The starting design is an antibody Fv modelled against a POTRA domain of BamA, an outer membrane protein assembly factor from Neisseria meningitidis serogroup B. All structures and binding effects described here come from computation, not from experiment.

Target sequence: PTIGSLNITGAKMLQNDAIKKNLESFGLAQSQYFNQATLNQAVAGLKEEYLGRGKLNIQITPKVTKLARNRVDIDITIDEG

Starting design: VH: QVQLVQSGAEVKKPGSSVKVSCKASGGSLRRYSISWVRQAPGQGLEWMGWIHLLFSHINYAQKFQGRVIITADESSNTAYMELNSLKSEDTAVYYCAKSDFGVFDPDDDDDNWGLDIWGQGTMVTVSS VL: DIVLTQTPLSLPVSLGDQASISCRSSQSVVFSDGKNYLHWYLQKPGQSPKLLIYKASNRASGVPDRFSGSGSGTDFTLKISRVEAEDLGVYFCSQYTHPPQITFGAGTKLELK

Co-folded model of the target and the binder:
């Protein structure tokens, strides 16, 4: 499937738009092929970044929604604690 | 300031492999992407692949898929490129170079995504 | 795959000349943020490439203002207002707009007549 959209919410410390651009830079971008392993790595990396900045109760919840024409939307909800 | 220092020149026979190292100083490789780029004598630049340590993500140029292995060791702050089944056409200078794509820095609006720091290059000669 | 075509491949100049180098992309290099991720590098004889211009028009740190980049979408130009001896070498354009691949142009050799 290809990516329809990537949306980030809840990031106050690291900023939603900065996280979105970062993830797009290595392939989680509109019109690119969706790769579940890449998404899993992105979530793990985000969590490590928050932990390194002292956010010990960080919760990052990805949601992948299937769309028509073999596409997906990706929503990442961040709860910084 | 990050600096990249590569391993020394190598002479190899066809069919063998080479592993070039790229050690970073002045900053951790964990937060950067490292690309490998080669240049045959008198020729242009050819991207081979990149690795981003924080995300454990590796991409290879299609031409090199199956022959190149890019790795990194965070504890030694060193990236590696191994090229297998060497041919005379693989004679080239091999560069490592860093880029800031994939870096989380909310205070830096001026991310360039270019290869801004390059190693000195490693000459690999493949001859019988 | 994006192909970058540079013209000319060789550019003979006299010191003090203006120089202009073109890079044309087979596809747009505009990323999702609306910016052009087209970069220019200079490789002086015997040296590693060095980043000169990033995102079409921004000079890297330490790059003199006689260098300027322009263009958008598919057509890009690097200009040198007054060529100095230290500017001689090979100029490469590069893009990273279609992850995961980085692409280089074939290079333009700036050399003395």
């Amino acid at each position: 499937p290809t990516i329809g959209s990537l949306n980030i919410t809840g990031a106050k410390m690291l900023q939603n738009d900065a996280i979105k651009k970062n993830l797009e830079s290595f392939g989680l971008a509109q019109s690119q092929y969706f790769n579940q392993a890449t998404l899993n790595q992105a979530v793990a990396g985000l969590k490590e970044e928050y932990l390194g900045r002292g956010k010990l109760n960080i919760q990052i919840t990805p949601k992948v929604t299937k769309l028509a024409r073999n596409r997906v939307d990706i929503d990442i909800t961040i709860d910084e604690g | 300031q990050v600096q990249l220092v590569q391993s020394g020149a190598e002479v190899k026979k066809p069919g063998s492999s080479v592993k070039v190292s790229c050690k970073a100083s002045g900053g951790s490789l964990r937060r950067y992407s490292i690309s490998w780029v080669r240049q045959a004598p008198g020729q242009g630049l050819e991207w081979m692949g990149w690795i981003h340590l924080l995300f454990s993500h590796i991409n290879y140029a299609q031409k090199f898929q199956g022959r190149v292995i890019i790795t990194a060791d965070e504890s030694s702050n060193t990236a590696y490129m191994e090229l297998n089944s060497l041919k005379s056409e693989d004679t080239a200078v091999y560069y490592c170079a860093k880029s800031d794509f994939g870096v989380f820095d909310p205070d830096d609006d001026d991310d360039n995504w270019g290869l801004d720091i390059w190693g000195q290059g490693t000459m690999v000669t493949v001859s019988s | 795959d994006i192909v970058l075509t540079q013209t000319p491949l060789s550019l003979p100049v006299s010191l003090g000349d203006q120089a202009s180098i073109s890079c044309r992309s087979s596809q747009s290099v505009v990323f999702s943020d609306g910016k052009n991720y087209l970069h220019w590098y200079l490789q002086k004889p015997g040296q590693s490439p060095k980043l000169l211009i990033y995102k079409a028009s921004n000079r890297a740190s330490g790059v003199p203002d006689r260098f300027s980049g322009s263009g958008s979408g598919t057509d890009f130009t690097l200009k040198i207002s007054r060529v100095e001896a230290e500017d001689l070498g090979v100029y490469f354009c590069s893009q990273y707009t279609h992850p995961p691949q980085i692409t280089f142009g074939a290079g333009t050799k700036l050399e003395l007549k």

Antibody residues are labelled HC (heavy chain) or LC (light chain) and numbered sequentially along each chain, not by an antibody numbering scheme.

The Fv sits across two target helices. CDR-H2 gathers around target Phe26, while HC Phe104 of CDR-H3 reaches between the helices. The light chain meets the polar surface around target Lys21, Glu24 and Ser25. Each design below is compared with the parent sequence, meaning the best one so far.

## Design 1: LC 32

Histidine in place of LC Ser32 is predicted to be harmless, with no clear gain. Serine in this CDR-L1 position hydrogen bonds to target Glu24. Histidine keeps the bond and also rests against the glutamate, while elsewhere a backbone hydrogen bond between HC Ser56 and target Gln41 disappears. Either polar side chain seems to serve, and serine stays.

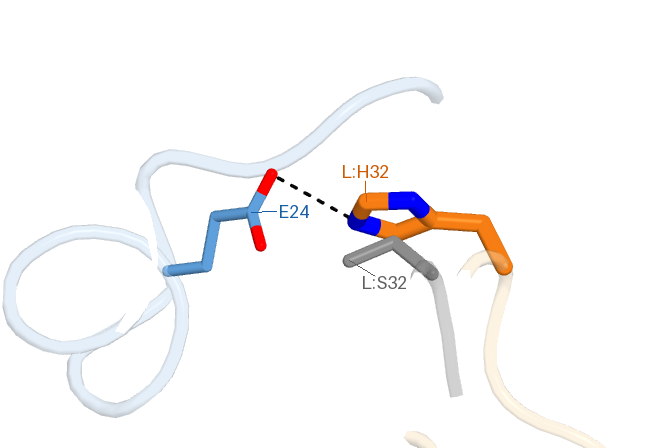
Histidine in place of LC Ser32 near target Glu24, with the old side chain in gray, the new one in orange and the target in blue. In every panel, a dashed line is a polar contact in that particular model; the description keeps to bonds found in a majority of the models.

## Design 2: HC 31 and 102

With lysine in place of HC Arg31 and phenylalanine in place of HC Gly102, the design underperforms in silico. In the parent sequence, Arg31 forms a salt bridge with target Glu49, and the Gly102 backbone hydrogen bonds to target Asn22. The variant cannot be placed reliably, so its contacts are unknown. A large ring may crowd that close backbone approach, though the shorter lysine could also contribute.

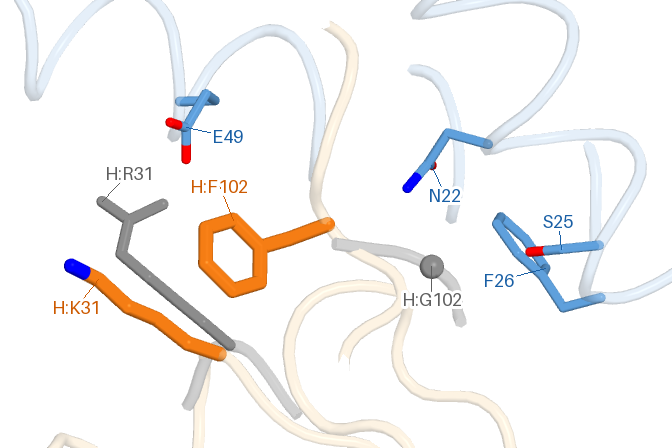
Lysine at HC 31 and phenylalanine at HC 102, overlaid on the parent pose near target Asn22, Ser25, Phe26 and Glu49.

## Design 3: HC 103 and 104

Glutamine in place of HC Val103 and serine in place of HC Phe104 bring a large predicted loss. Val103 uses its backbone to bond with target Asn22, and Phe104 lies against target Ile19, Asn22, Leu46 and Glu49. No dependable pose emerges. Serine would leave much of that partly hydrophobic space empty, a plausible cause, although the replacements are not tested separately.

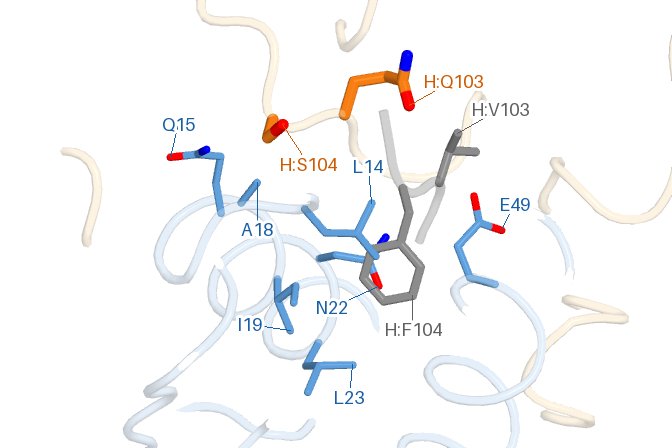
Glutamine at HC 103 and serine at HC 104, overlaid on the parent pose near target Leu14, Ile19, Asn22 and Glu49.

## Design 4: HC 113

Tyrosine in place of HC Trp113 ranks worse. The tryptophan, in CDR-H3, covers target Lys21 and Ser25, and the variant's placement is uncertain. This single replacement suggests that being aromatic is not enough: the broader indole may better cover the lysine's hydrocarbon stem.

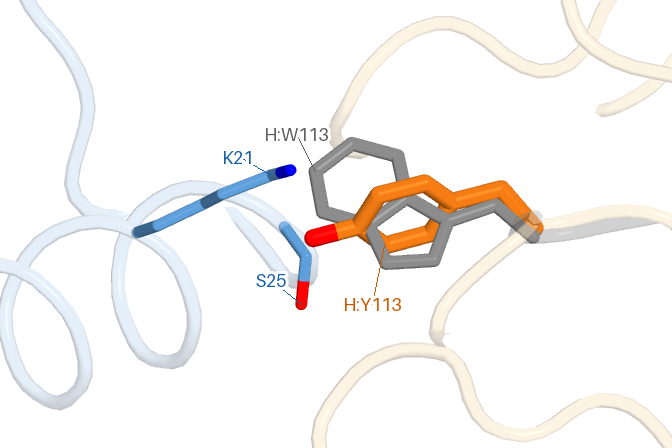
Tyrosine in place of HC Trp113, overlaid on the parent pose beside target Lys21 and Ser25.

## Design 5: HC 104

Tyrosine in place of HC Phe104 is predicted to be harmful. It adds only a hydroxyl to the ring that sits by target Ile19 and Leu46, yet the complex no longer settles into a trustworthy pose. The spot may lack room or a bonding partner for that group. Together with the serine design, this points to a preference for a plain hydrophobic ring.

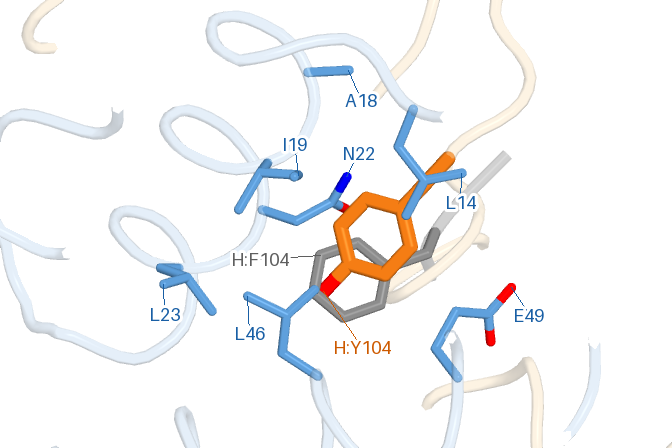
Tyrosine in place of HC Phe104 among target Leu14, Ile19, Asn22, Leu46 and Glu49.

## Design 6: HC 106 and LC 32

Combining phenylalanine in place of HC Pro106 with aspartate in place of LC Ser32 gives a predicted loss. Pro106 originally touches target Leu14, and Ser32 bonds to target Glu24. The new arrangement is unresolved. Aspartate could repel the glutamate, as serine and histidine would not, or the bulky ring could disturb CDR-H3.

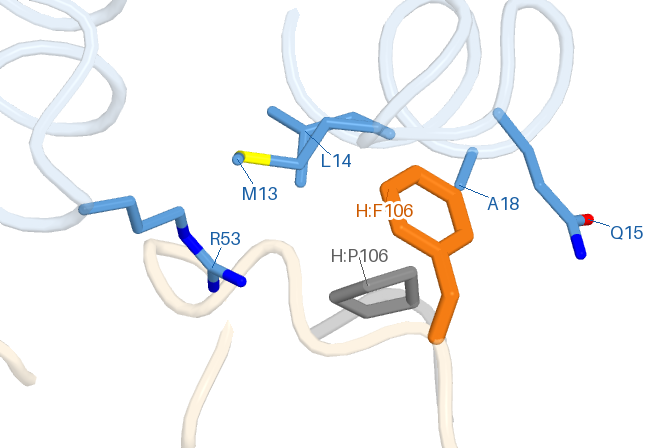
Phenylalanine in place of HC Pro106 near target Met13, Leu14, Gln15, Ala18 and Arg53.

## Design 7: HC 55 and 57

The design with isoleucine in place of HC Phe55 and asparagine in place of HC His57 ranks worse. Phe55 nestles against target Leu23, Phe26, Ala42 and Gly45, while His57 leans on Phe26 and hydrogen bonds to target Gln41. With no reliable pose, the cause is open, but both replacements remove flat rings from around the target's phenylalanine.

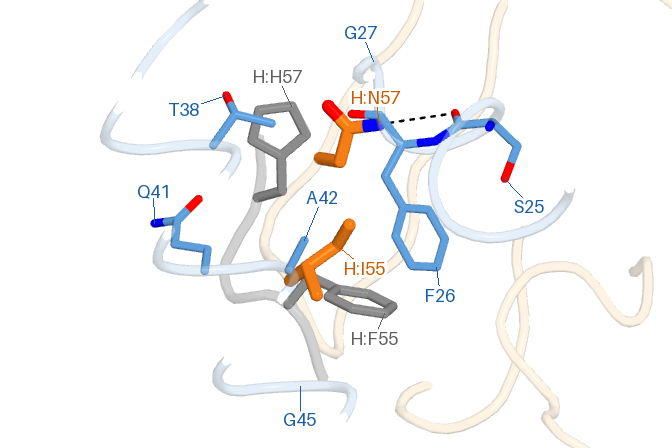
Isoleucine at HC 55 and asparagine at HC 57 near target Phe26, Gln41, Ala42 and Gly45.

## Design 8: HC 54

Lysine in place of HC Leu54 outperforms the parent sequence in silico. Leucine in this CDR-H2 position rests on target Gly45. Lysine runs along target Glu48 and forms a salt bridge with Glu49, taking over from HC Arg31. HC His57 also gains a hydrogen bond to the backbone of target Phe26.

A long, positive side chain probably suits this acidic stretch of helix, since its stem can lie on the surface while its tip pairs with a carboxylate. Lys54 is carried forward.

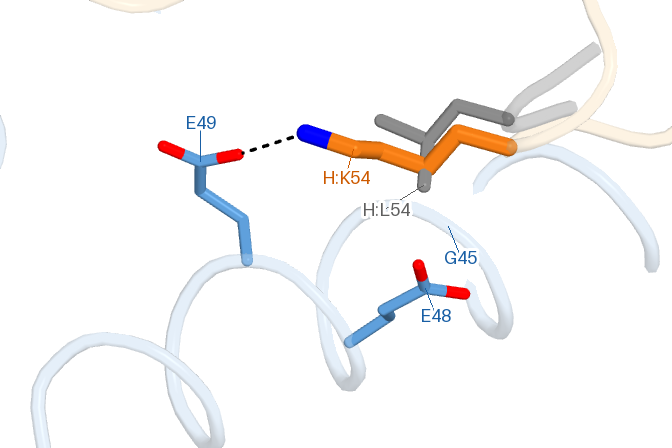
Lysine in place of HC Leu54 beside target Gly45, Glu48 and Glu49.

## Design 9: HC 57

Phenylalanine in place of HC His57 underperforms in silico. The new ring spreads over target Phe26, Thr38, Gln41 and Ala42, but cannot make histidine's hydrogen bond to the Phe26 backbone. Wider contact does not pay here. A ring with polar atoms may fit these partly polar surroundings better, though the contacts do not settle the reason.

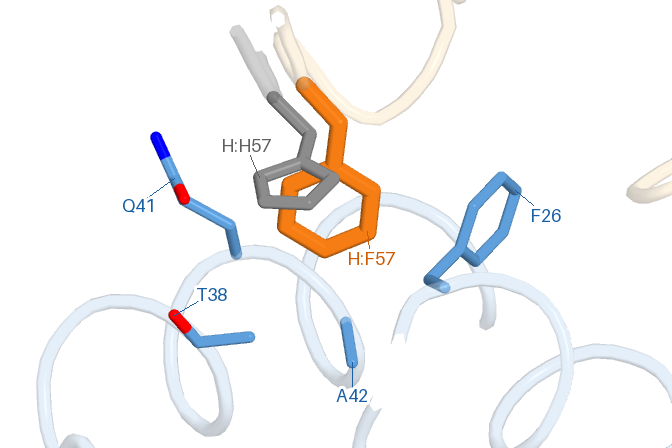
Phenylalanine in place of HC His57 with target Phe26, Thr38, Gln41 and Ala42.

## Design 10: HC 111 and LC 33

With glutamate in place of HC Asp111 and threonine in place of LC Asp33, the design ranks far worse. Both aspartates form salt bridges with target Lys21. Afterwards, glutamate only grazes the lysine, and threonine touches it without offering a charge. Leaving Lys21 with no salt bridge is a likely cost, but neither replacement can be singled out.

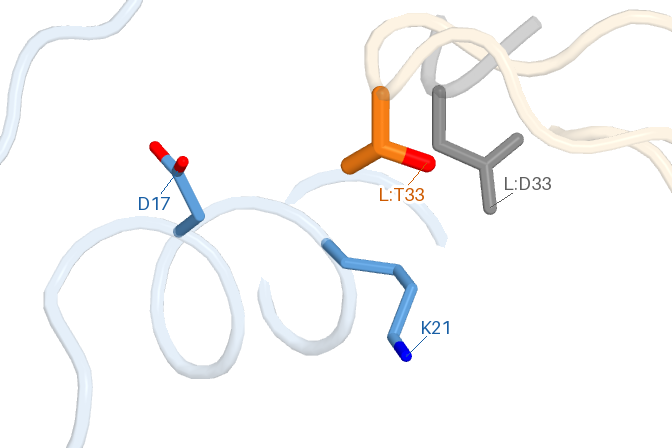
Threonine in place of LC Asp33 near target Asp17 and Lys21.

## Design 11: HC 55 and 104

Leucine in place of HC Phe55 and lysine in place of HC Phe104 are predicted to be very harmful together. The parent's rings lie against target Phe26, Ala42 and Gly45, and against Ile19, Asn22, Leu46 and Glu49, respectively. The variant finds no convincing pose. Leucine offers less surface, and lysine would bring a charge toward hydrophobic residues, so either or both could be responsible.

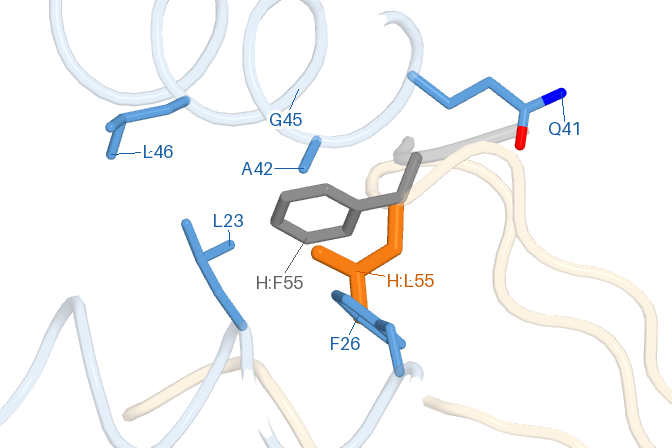
Leucine in place of HC Phe55, overlaid on the parent pose near target Leu23, Phe26, Ala42 and Gly45.

## Design 12: HC 54 and 103

Glycine in place of HC Lys54, paired with leucine in place of HC Val103, produces a large predicted loss. Glycine gives up the contacts with target Glu48 and Glu49 and merely brushes Gly45. HC Arg31 returns to Glu49, but also comes close to the like-charged target Arg53. Position 103 hardly reaches target Asn22 with either side chain, so the missing lysine is the likelier explanation.

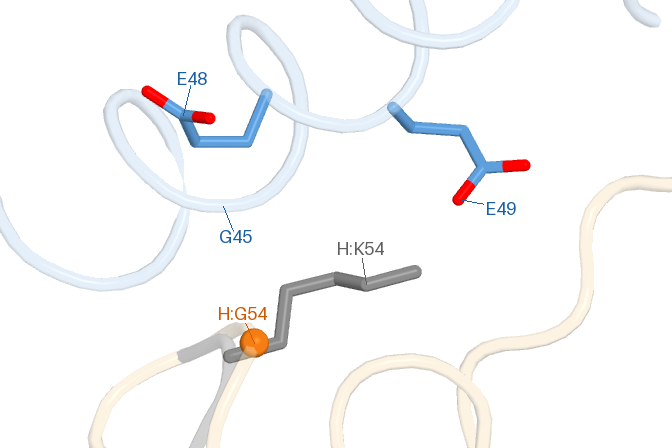
Glycine in place of HC Lys54 beside target Gly45, Glu48 and Glu49.

## Design 13: HC 101 and 111

Valine in place of HC Phe101 and serine in place of HC Asp111 yield a large predicted gain. Phenylalanine lay against target Ser25, whereas the compact valine meets Phe26, arguably a better partner for a hydrophobic group. Serine has no lasting target contact, so the Asp111 salt bridge to target Lys21 is gone, although LC Asp33 remains.

Elsewhere, HC Phe55 gains contact with target Leu23, HC Phe104 trades target Leu46 for Leu14, and LC Tyr96 hydrogen bonds to target Ser25. Smaller side chains may let CDR-H3 settle more comfortably, but the credit cannot be divided. Both replacements join the parent sequence.

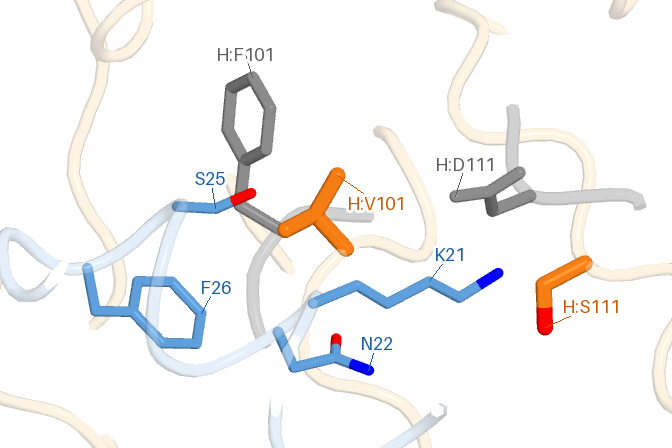
Valine at HC 101 and serine at HC 111 with target Lys21, Asn22, Ser25 and Phe26.

## Design 14: HC 54 and 113

Leucine in place of HC Lys54, with tyrosine in place of HC Trp113, underperforms by a wide margin in silico. Leucine still touches target Gly45 and Glu48, but the Glu49 salt bridge passes to HC Arg31. Tyrosine stays on target Lys21 and hydrogen bonds to Asn22, which tryptophan simply lay against. Each of these residues has already ranked below its alternative in a single replacement, so both probably contribute.

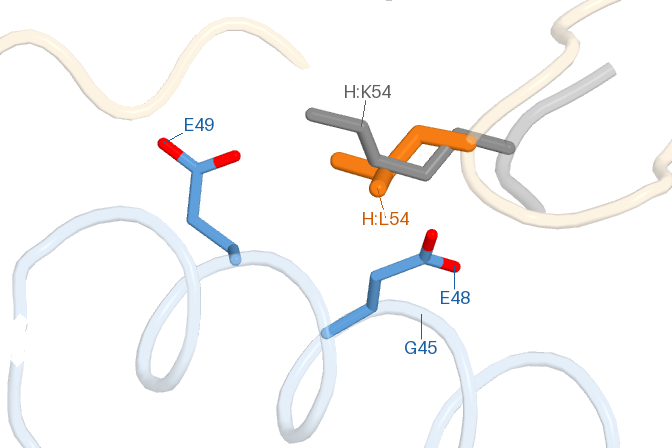
Leucine in place of HC Lys54 next to target Gly45, Glu48 and Glu49.

## Design 15: HC 54 and LC 99

Pairing leucine in place of HC Lys54 with isoleucine in place of LC Pro99 ranks far worse. Leucine keeps only the contact with target Glu48, and isoleucine scarcely reaches target Gln32, where the CDR-L3 proline rested. HC Val101 also loses target Phe26. HC Arg31 again picks up Glu49, apparently an inadequate substitute for Lys54, though losing the proline's rigidity may matter too.

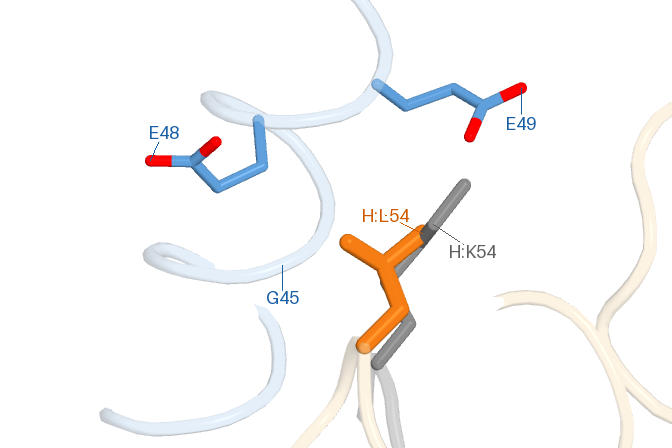
Leucine in place of HC Lys54, shown with target Gly45, Glu48 and Glu49.

## Design 16: HC 106 and LC 98

Glutamate in place of HC Pro106 and proline in place of LC His98 are predicted to be helpful as a pair. Pro106 only skims target Met13 and Arg53, and glutamate makes no persistent contact. His98 had no stable partner, whereas proline sits against Ala29 in a target loop. That small hydrophobic contact, perhaps with a stiffer CDR-L3, could explain the gain, though an effect of glutamate cannot be excluded. Both are kept.

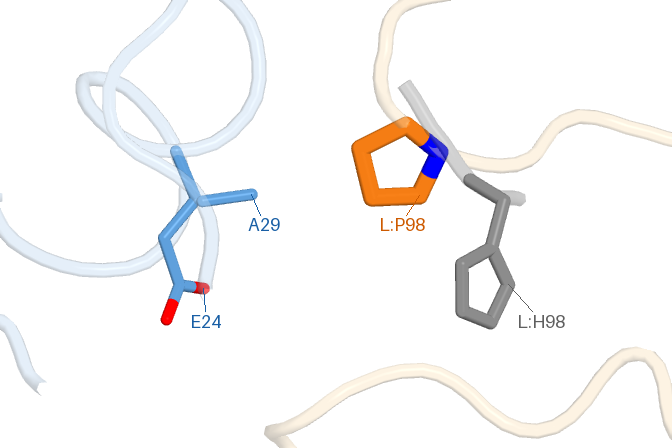
Proline in place of LC His98 near target Glu24 and Ala29.

## The final design and what the target favors

Design 16 is the best overall. It ranks far better than the start and has a confidently predicted interface, carrying HC Lys54, Val101, Glu106 and Ser111, plus LC Pro98.

Final design: VH: QVQLVQSGAEVKKPGSSVKVSCKASGGSLRRYSISWVRQAPGQGLEWMGWIHLKFSHINYAQKFQGRVIITADESSNTAYMELNSLKSEDTAVYYCAKSDVGVFDEDDDDSNWGLDIWGQGTMVTVSS VL: DIVLTQTPLSLPVSLGDQASISCRSSQSVVFSDGKNYLHWYLQKPGQSPKLLIYKASNRASGVPDRFSGSGSGTDFTLKISRVEAEDLGVYFCSQYTPPPQITFGAGTKLELK

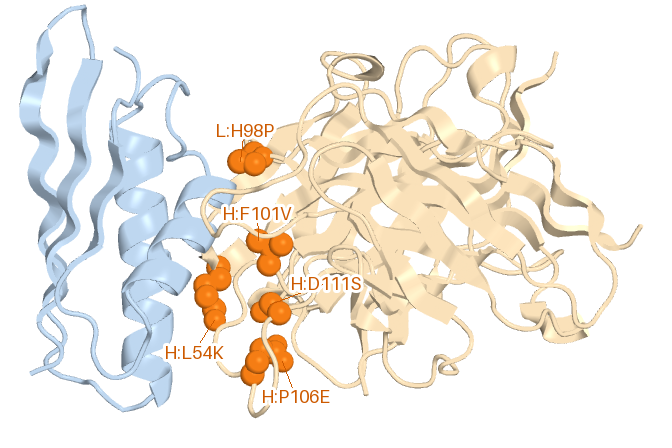
The whole final complex, with the target in pale blue, the binder in pale orange and side chains that differ from the start as orange spheres.

The predictions favor a hydrophobic and aromatic cluster around target Phe26, supplied by HC Trp50, His52, Phe55, His57 and a compact Val101. They also favor phenylalanine at HC 104, against target Leu14 and Ile19, and tryptophan at HC 113, over target Lys21 and Asn22. The HC Gly102 backbone stays close enough to bond with Asn22.

Around that core, the modelled interface prefers well-placed charges: HC Lys54 for target Glu49, HC Arg30 for Glu48 and LC Asp33 for Lys21. A second acid for Lys21, at HC 111, appears dispensable alongside Val101. Serine or histidine at LC 32 suits target Glu24, and prolines at LC 98 and 99 meet target Ala29 and Gln32.

The predictions argue against tyrosine at HC 104 or 113, phenylalanine at HC 57, and leucine or glycine at HC 54. On weaker evidence from paired replacements, they also discourage bulk at HC 102, aliphatic side chains at HC 55, small or charged ones at HC 104, an acid at LC 32 and removing the acid at LC 33.